Interviewer: What surface of the target does this antibody cover?

Designer: It covers a patch of strands and loops on the Ig-like V-type domain of human cell adhesion molecule 2, with polar side chains beside hydrophobic ones. The structures and binding outcomes here are all computed, and none has been measured.

Interviewer: The target sequence is: PLTQNVTVVEGGTAILTCRVDQNDNTSLQWSNPAQQTLYFDDKKALRDNRIELVRASWHELSISVSDVSLSDEGQYTCSLFTMPVKTSKAYLT

The starting antibody Fv, numbered sequentially along each chain, is: VH: QVQLQQPGAELVKPGASVKLSCKASGYNFDNYLMNWVKQRPGQGLEWIGNILPSAGYTNYNEKFKRKATLTVDTSSSTAYMQLSSLTSDDSAVYYCVRSHIFTNLLDYWGQGTLVTVSA VL: DIVMTQAAPSVSVTPGESVSISCRSSKSLLDSDGNNWLYWFLQRPGQSPQLLIYRASNRASGVPDRFSGSGSGTAFTLRISRVEAEDVGVYYCLQLLGLPLTFGAGTKLELK

In silico complex, binder last:
């Protein structure tokens, strides 16, 4: 999976995009810096109203974090559940 | 301290079902796939499948797809494997084994449950 | 399925000497990132398997440096130097490149 670091001003909206060139019917997941699951495919796991789905497809899992504060800073992880599980990291500043 | 607690033994009759438990403690249960592995006496190891507790996402070895059903109870941090329609071929030690979703390390094994299928 | 072959069902070694255990795969275990997804485990008598080596050459936490892994692609070797009595058991290789995960049949280490 491919991700990019994101820089956003406090109070703004960050978009975390995870792209996959090849996906053979496997699932994608976004996790926050505390290793809590935010989205597994199109299913929301963490009860945080600021976090919403932007796009879910075979090739992409994109989520948004609105009203960003300093507490949202850190390393977010996109996981592709192949075997082995493959990950990519995106730092939110 | 990380622990995967399994019952030591189960004695069951042919044709019945058994549900094996694996109670996890000392780590974040949702960040590890729980794998199940079969070992017949004096024989090698066979991977049965795994489950991601946070999503209920499972992968099965096709050989075991009609034999084993993997579930979890996240409130008790316990993984389960149900074996159905037991035969003598199912007599084995069954291990649960965690693997971290970010590192893919299979670093901790339960002590195994000896399942004996006998009339 | 990827077939894992440990050609030797057992090996014997004199305490204090070295031994090598081989494992071959029917398909390359090297991924596009340069990782070889080959793991080594030791099962001592009466115990659960214990992870020794991950990704072909990396020692797991707490594993003595007399254990080392090498190889790439389809051929892998576990080397044990200065063999001790506690090293007795069955050594298994495992591939983690594809589903289903598959183990080699094991190589039993015995002391002379």
């Amino acid at each position: 999976p491919l991700t990019q670091n994101v820089t956003v001003v406090e109070g703004g909206t960050a978009i975390l995009t995870c792209r996959v060139d090849q996906n053979d019917n496997t699932s994608l997941q976004w996790s926050n810096p505390a290793q809590q699951t935010l989205y597994f495919d199109d299913k929301k796991a963490l009860r945080d109203n600021r976090i919403e789905l932007v796009r879910a497809s075979w090739h992409e899992l994109s989520i948004s974090v609105s009203d960003v504060s300093l507490s949202d800073e850190g390393q977010y992880t996109c996981s592709l559940f192949t075997m082995p599980v493959k990950t990519s990291k995106a730092y939110l500043t | 301290q990380v622990q995967l607690q399994q019952p030591g033994a189960e004695l069951v009759k042919p044709g019945a079902s058994v549900k094996l438990s694996c109670k996890a403690s000392g780590y974040n249960f949702d960040n590890y796939l729980m794998n199940w592995v079969k070992q017949r006496p004096g024989q090698g190891l066979e991977w049965i499948g795994n489950i991601l507790p946070s999503a209920g996402y499972t992968n099965y070895n096709e050989k075991f797809k009609r034999k084993a059903t993997l579930t979890v109870d996240t409130s008790s941090s316990t993984a389960y494997m149900q074996l159905s329609s037991l035969t003598s071929d199912d007599s084995a030690v069954y291990y649960c084994v965690r693997s971290h979703i970010f590192t893919n390390l299979l670093d901790y094994w339960g002590q195994g449950t000896l399942v004996t299928v006998s009339a | 399925d990827i077939v894992m072959t440990q050609a030797a069902p057992s090996v014997s070694v004199t305490p204090g000497e070295s031994v090598s255990i081989s494992c071959r795969s029917s398909k390359s275990l090297l991924d596009s990132d340069g990782n070889n997804w080959l793991y080594w485990f030791l099962q001592r008598p009466g115990q659960s398997p214990q992870l020794l080596i991950y990704r072909a050459s990396n020692r797991a936490s707490g594993v003595p440096d007399r254990f080392s892994g090498s190889g790439s692609g389809t051929a892998f070797t576990l080397r044990i130097s200065r063999v001790e009595a506690e090293d007795v058991g069955v050594y298994y290789c495992l591939q983690l490149l594809g589903l289903p995960l598959t183990f080699g049949a094991g190589t039993k280490l015995e002391l002379k």

The first step is heavy Phe102Leu/light Leu101His. The phenylalanine rests on target Gln35 and Thr77, the leucine on target Met83. What would you expect?

Designer: Expect much weaker binding, so the starting design remains the incumbent, our best so far. Heavy Leu102 meets target Thr87 instead, while light His101 stays on Met83. Either losing the ring or putting a polar group against methionine could be responsible.

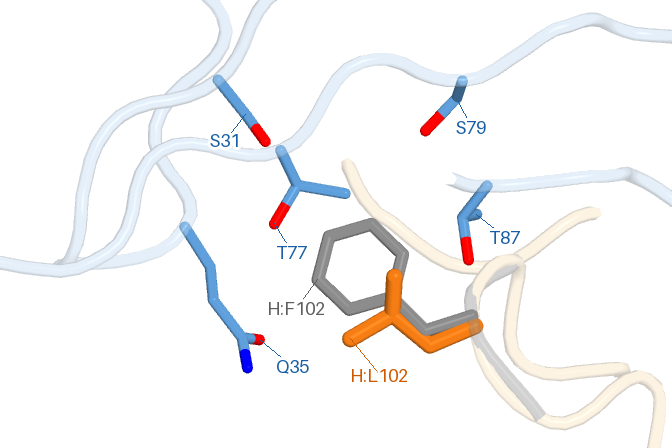
Heavy Phe102Leu, with the old side chain gray, the new one orange, and target residues including Gln35, Thr77 and Thr87 blue. Each close-up shows one of several predicted models, with close polar atoms joined by dashes; a bond that most other predictions lack is treated as absent in the text.

Interviewer: Heavy Ser54 only grazes target Gln29 and Thr37. Does Ser54His weaken or strengthen binding?

Designer: It strengthens predicted binding and is carried forward. Histidine hydrogen-bonds to Gln29 and lies against Thr37, probably spanning a gap that serine is too short to cross.

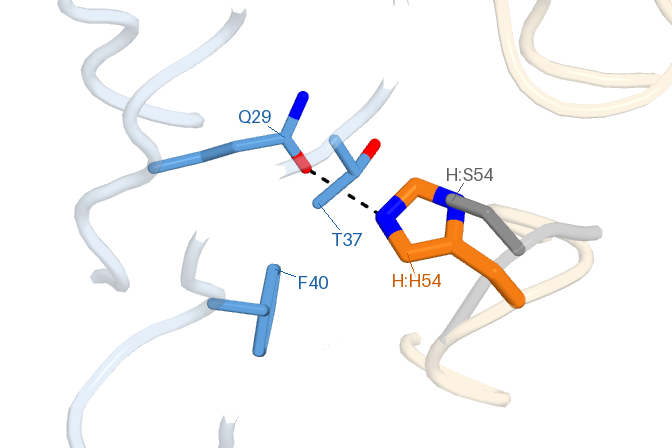
Heavy Ser54His with target Gln29, Thr37 and Phe40.

Interviewer: Heavy Asn50 brushes target Met83. Is the Asn50Gly variant a poorer binder than the incumbent?

Designer: Yes, it is predicted to be poorer, and we drop it. Glycine makes no lasting target contact, and may leave a cavity or loosen the loop.

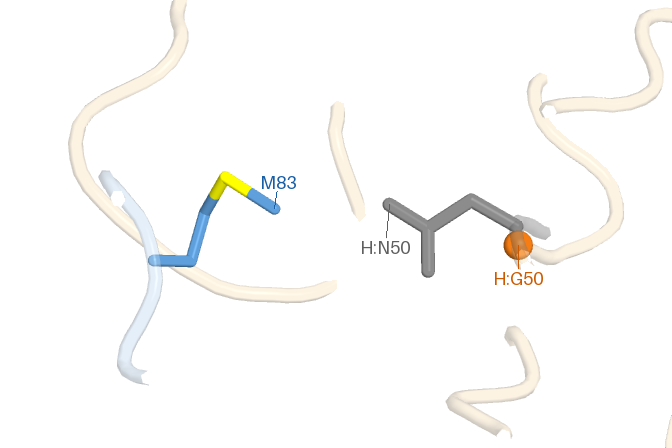
Heavy Asn50Gly beside target Met83.

Interviewer: Light Leu38 has no consistent contact with the target. Does Leu38Val cost us anything?

Designer: No, modelled binding holds, and the incumbent stays. Valine also sits clear of the target, which presumably explains the tolerance.

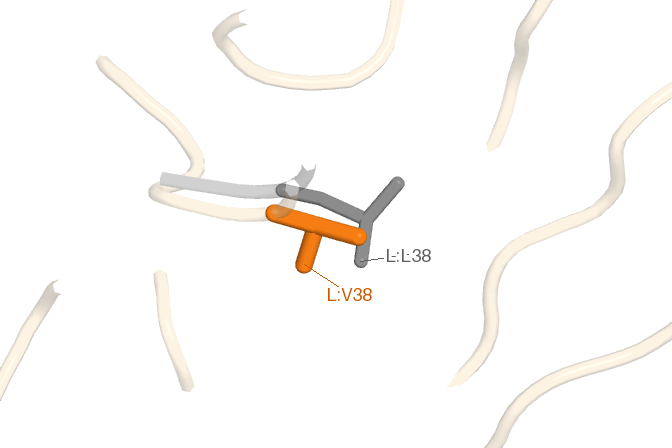
Light Leu38Val, with no target residue close enough to draw.

Interviewer: Heavy Asn31 hydrogen-bonds to the backbone and side chain of target Gln35, and heavy His54 to target Gln29. What would you expect from Asn31Tyr/His54Thr?

Designer: Expect far weaker binding, so neither is kept. The antibody can't be placed reliably, leaving no new contacts to read. Losing hydrogen bonds at both sites is a plausible cause.

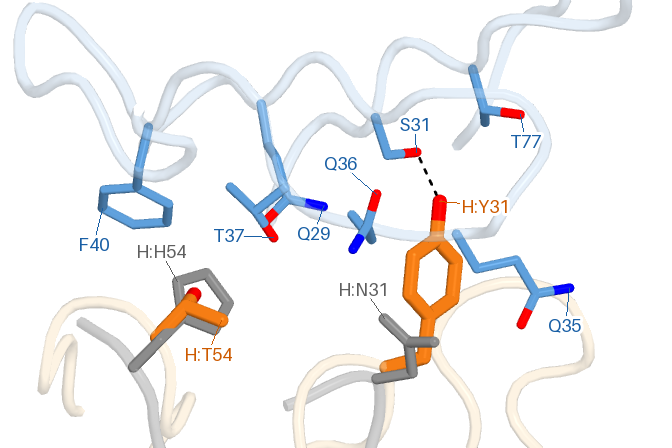
Heavy Asn31Tyr/His54Thr with target residues including Gln29, Gln35 and Thr37.

Interviewer: Heavy Asn104 sits on target Pro84 and Val85, hydrogen-bonding to the latter's backbone. Light Leu97 skims target Met83 and Pro84. Does heavy Asn104His/light Leu97Arg weaken or strengthen binding?

Designer: It greatly weakens predicted binding, and the incumbent stands. No dependable bound arrangement emerges. A ring or a bulky positive charge may fit badly beside this hydrophobic loop, but the two mutations can't be separated.

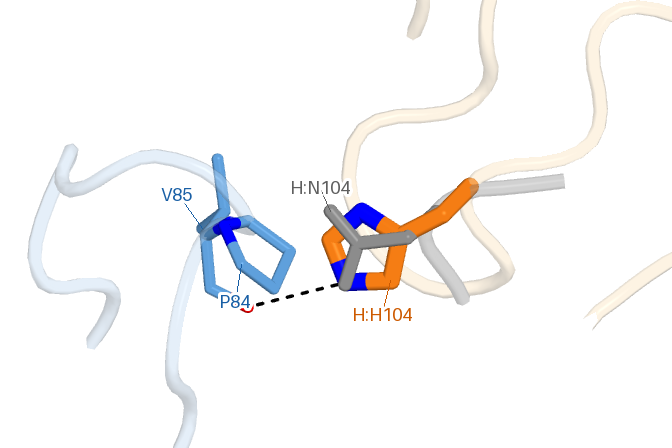
Heavy Asn104His with target Pro84 and Val85.

Interviewer: Heavy Leu33 hardly reaches target Met83 and Val85, and heavy Ser99 makes no stable contact. Is Leu33Phe/Ser99Leu a poorer binder?

Designer: No, it is a better one in the model and becomes the incumbent. Phe33 presses on target Phe81 and Met83, and Leu99 on Met83. The added hydrophobic packing seems to outweigh losing heavy Asn31's bond to the target Gln35 side chain and light Leu101's contact with Met83. The credit belongs to the pair.

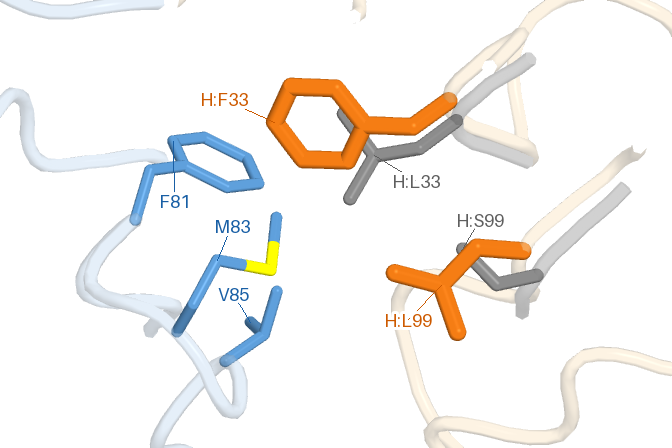
Heavy Leu33Phe/Ser99Leu with target Phe81, Met83 and Val85.

Interviewer: Heavy Ile101 leans on target Phe81, while heavy Asn104 holds target Pro84 and Val85. Does Ile101Met/Asn104Met cost us anything?

Designer: Yes, a great deal of predicted binding, so we discard it. Met101 still touches Phe81. Met104 adds target Met83 but gives up the backbone hydrogen bond, and heavy Tyr57 leaves target Ser27. The cause might be that missing bond or the loss of isoleucine's branched shape.

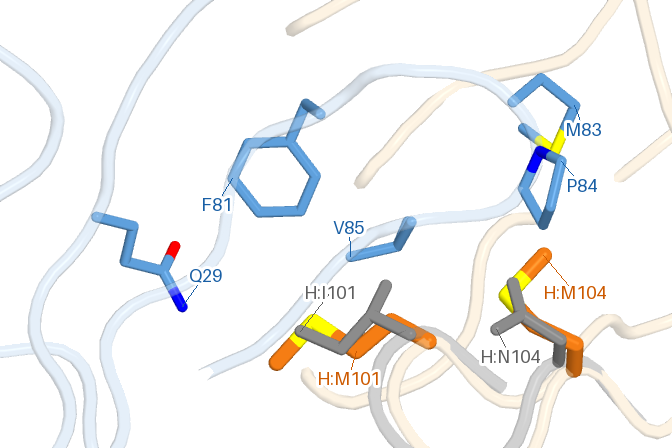
Heavy Ile101Met/Asn104Met with target residues including Phe81, Met83 and Val85.

Interviewer: Heavy Pro53 makes no regular target contact, and light Leu99 touches target Met83. What would you expect from heavy Pro53Thr/light Leu99Tyr?

Designer: Expect stronger binding, probably, and both are carried forward. Tyr99 keeps the Met83 contact, and Thr53 stays off the target. Heavy His54 gains target Phe40, heavy Phe102 gains target Ser31, and light Leu101 regains Met83, though some other packing and hydrogen bonds go. The loops may settle into a better fit, through either mutation or both.

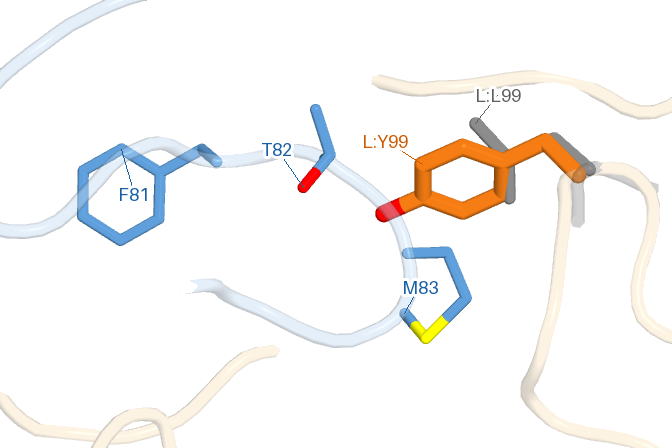
Light Leu99Tyr with target Phe81, Thr82 and Met83.

Interviewer: Heavy Asn104 still bonds to the backbone of target Val85. Does Asn104Met alone weaken or strengthen binding?

Designer: Neither; computed binding is steady, and we keep asparagine. Methionine lies along target Met83, Pro84 and Val85, perhaps making up for the lost bond. That points to heavy Ile101Met in the earlier pair, although the background has since changed.

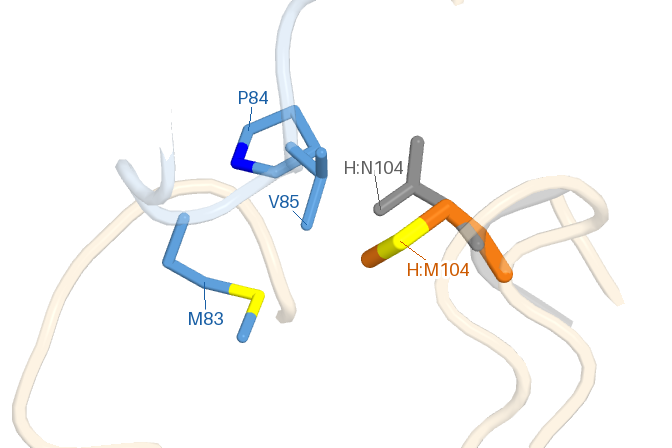
Heavy Asn104Met with target Met83, Pro84 and Val85.

Interviewer: Heavy Ile101 rests on target Phe81. Is Ile101Trp a poorer binder than the incumbent?

Designer: Yes, far poorer by prediction, so isoleucine stays. Tryptophan reaches target Phe81 and Val85, but heavy Asn31 loses its bond to target Gln35, and heavy Tyr57 comes off target Ser27 and Phe81. The large ring probably props the other loops away.

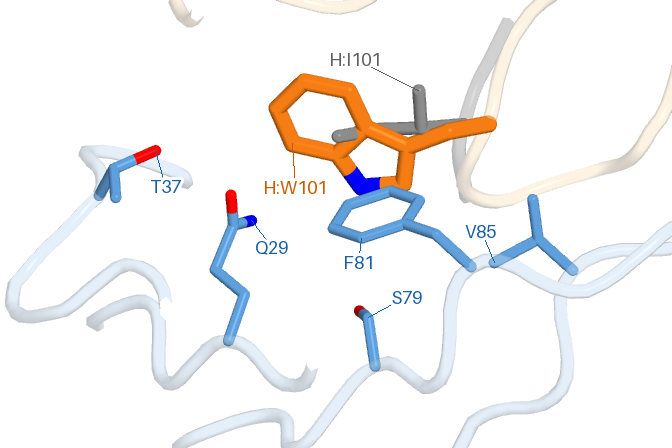
Heavy Ile101Trp with target residues including Phe81 and Val85.

Interviewer: Heavy Leu52 bridges target Phe40 and Phe81. Does Leu52Val cost us anything?

Designer: Yes, modelled binding drops, and leucine stays. Valine keeps only Phe81, and surrounding contacts shift. It looks too short to span both rings.

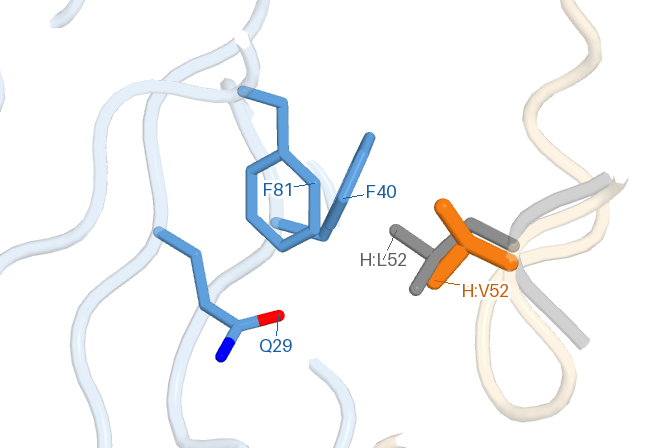
Heavy Leu52Val with target Gln29, Phe40 and Phe81.

Interviewer: Heavy His54 bonds to target Gln29 and touches Thr37 and Phe40. What would you expect from His54Asn?

Designer: Expect roughly unchanged binding, with histidine retained. Asparagine trades the packing for a hydrogen bond to Thr37 and keeps the one to Gln29. Since serine does less well, reaching Gln29 with a polar group seems more important than having a ring.

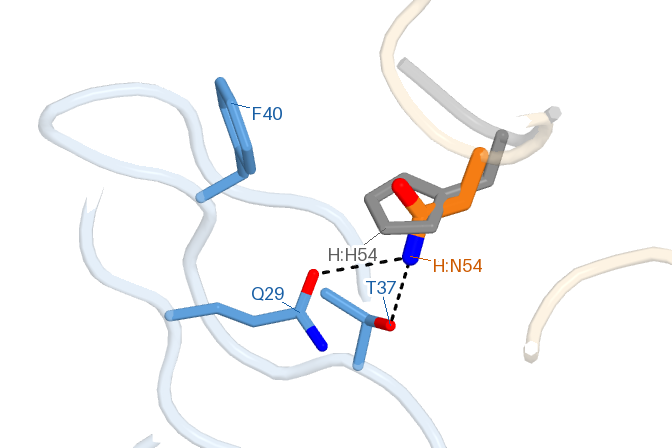
Heavy His54Asn with target Gln29, Thr37 and Phe40.

Interviewer: Heavy Asn31 bonds to the backbone of target Gln35. Does Asn31Phe weaken or strengthen binding?

Designer: It weakens predicted binding and is set aside. The ring meets target Ser31, Gln35 and Gln36 but cannot make that bond, and heavy Phe102 loses Ser31. Packing appears a poor substitute on this polar patch.

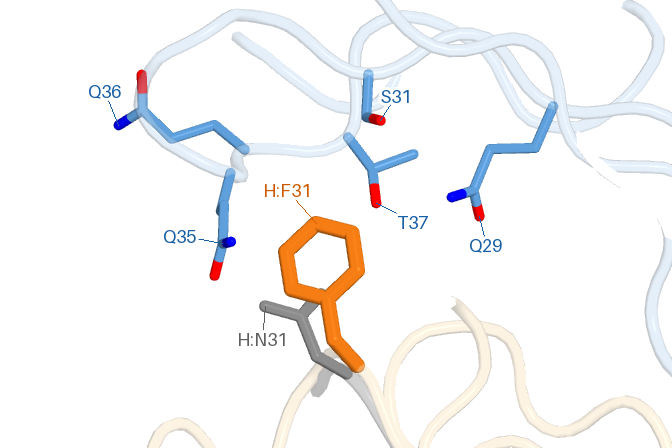
Heavy Asn31Phe with target residues including Ser31, Gln35 and Gln36.

Interviewer: The next step is heavy Phe33Trp/light Trp37Tyr. Phe33 now contacts target Phe81 and Val85, and Trp37 covers target Pro84. Is this a poorer binder?

Designer: Yes, poorer in the model, so the incumbent remains. Trp33 adds target Met83, Tyr37 keeps Pro84, and light Asp31 forms a salt bridge with target Lys86. However, heavy His54, Tyr57 and Phe102 each lose some packing. Changing either ring's size may tilt the interface.

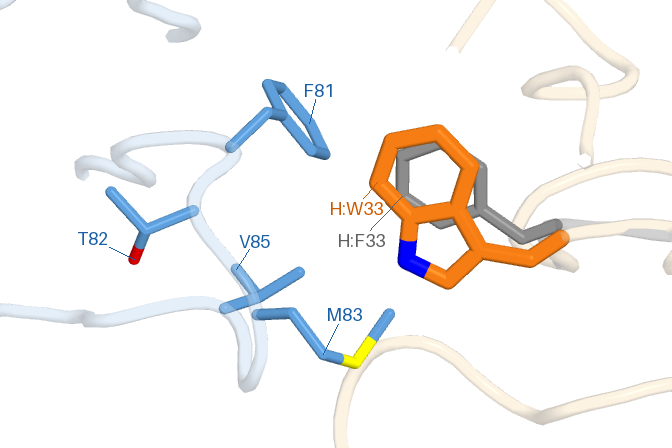
Heavy Phe33Trp with target Phe81, Thr82, Met83 and Val85.

Interviewer: Light Leu97 is only just in touch with target Met83 and Pro84. Does Leu97Asp cost us anything?

Designer: No, predicted binding holds, and we leave leucine in place. Aspartate's contact is equally marginal, suggesting a peripheral site that tolerates a small charged group. It doesn't settle whether the earlier arginine fits.

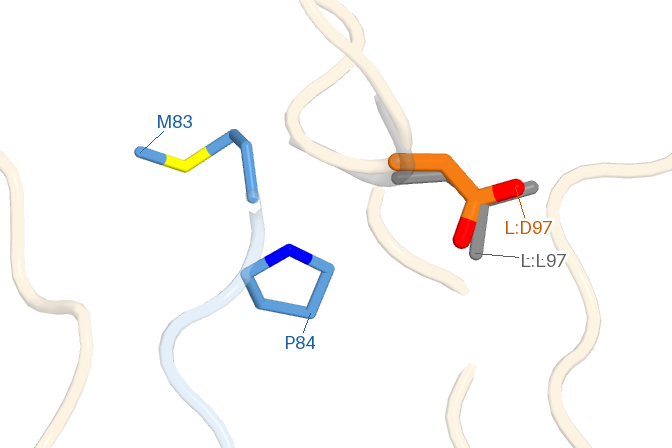
Light Leu97Asp with target Met83 and Pro84.

Interviewer: Heavy Phe102 lies across target Ser31, Gln35 and Thr77, and light Leu101 against target Met83. What would you expect from heavy Phe102Gly/light Leu101Tyr?

Designer: Expect much weaker binding, so neither is adopted. There is no trustworthy model of the complex. Glycine removes a broad contact surface and tyrosine may crowd Met83, so either could be the cause.

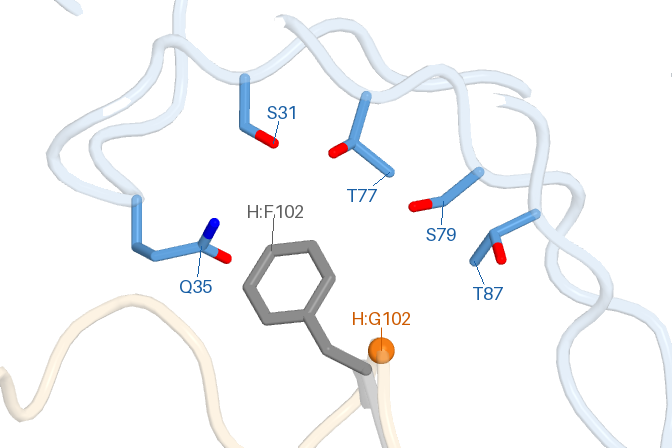
Heavy Phe102Gly with target residues including Ser31, Gln35 and Thr77.

Interviewer: Where does that leave the design?

Designer: The overall best carries heavy Leu33Phe/Pro53Thr/Ser54His/Ser99Leu and light Leu99Tyr. It is predicted to bind far better than the start, with a confidently modelled interface. Its sequence is: VH: QVQLQQPGAELVKPGASVKLSCKASGYNFDNYFMNWVKQRPGQGLEWIGNILTHAGYTNYNEKFKRKATLTVDTSSSTAYMQLSSLTSDDSAVYYCVRLHIFTNLLDYWGQGTLVTVSA VL: DIVMTQAAPSVSVTPGESVSISCRSSKSLLDSDGNNWLYWFLQRPGQSPQLLIYRASNRASGVPDRFSGSGSGTAFTLRISRVEAEDVGVYYCLQLLGYPLTFGAGTKLELK

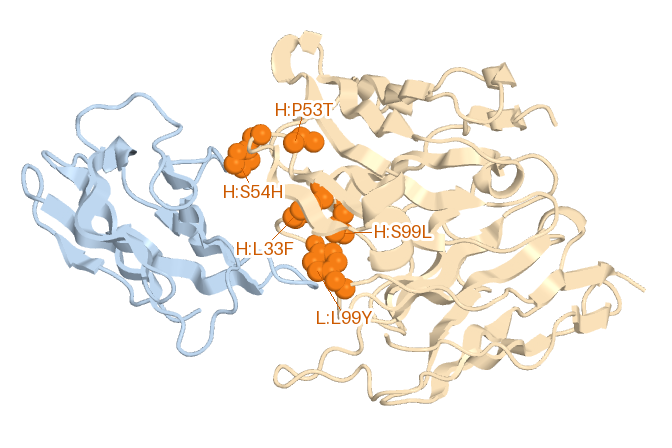
The whole final complex, with the target pale blue, the binder pale orange, and side chains that differ from the start as orange spheres.

Interviewer: What does this target want from a binder?

Designer: The predictions favor well-fitted hydrophobic side chains around the target loop from Phe81 to Val85. Heavy Leu99 and light Leu96, Tyr99 and Leu101 surround Met83, light Trp37 covers Pro84, and heavy Phe33 and a compact Ile101 meet Phe81. Heavy Leu52 and Tyr57 are long enough to span target Phe81 and Phe40.

On the polar side, they favor hydrogen-bonding partners: asparagine at heavy 31 for target Gln35, and histidine or asparagine at heavy 54 for target Gln29. Heavy 104 accepts asparagine or methionine. The ring of heavy Phe102 looks worth keeping, though it only ever changes together with light Leu101.

They disfavor shortening heavy Leu52, glycine at heavy 50, an aromatic ring at heavy 31, and tryptophan at heavy 101. Extra bulk seems to help where it fills a gap, and to hurt where it displaces a well-fitted neighbour.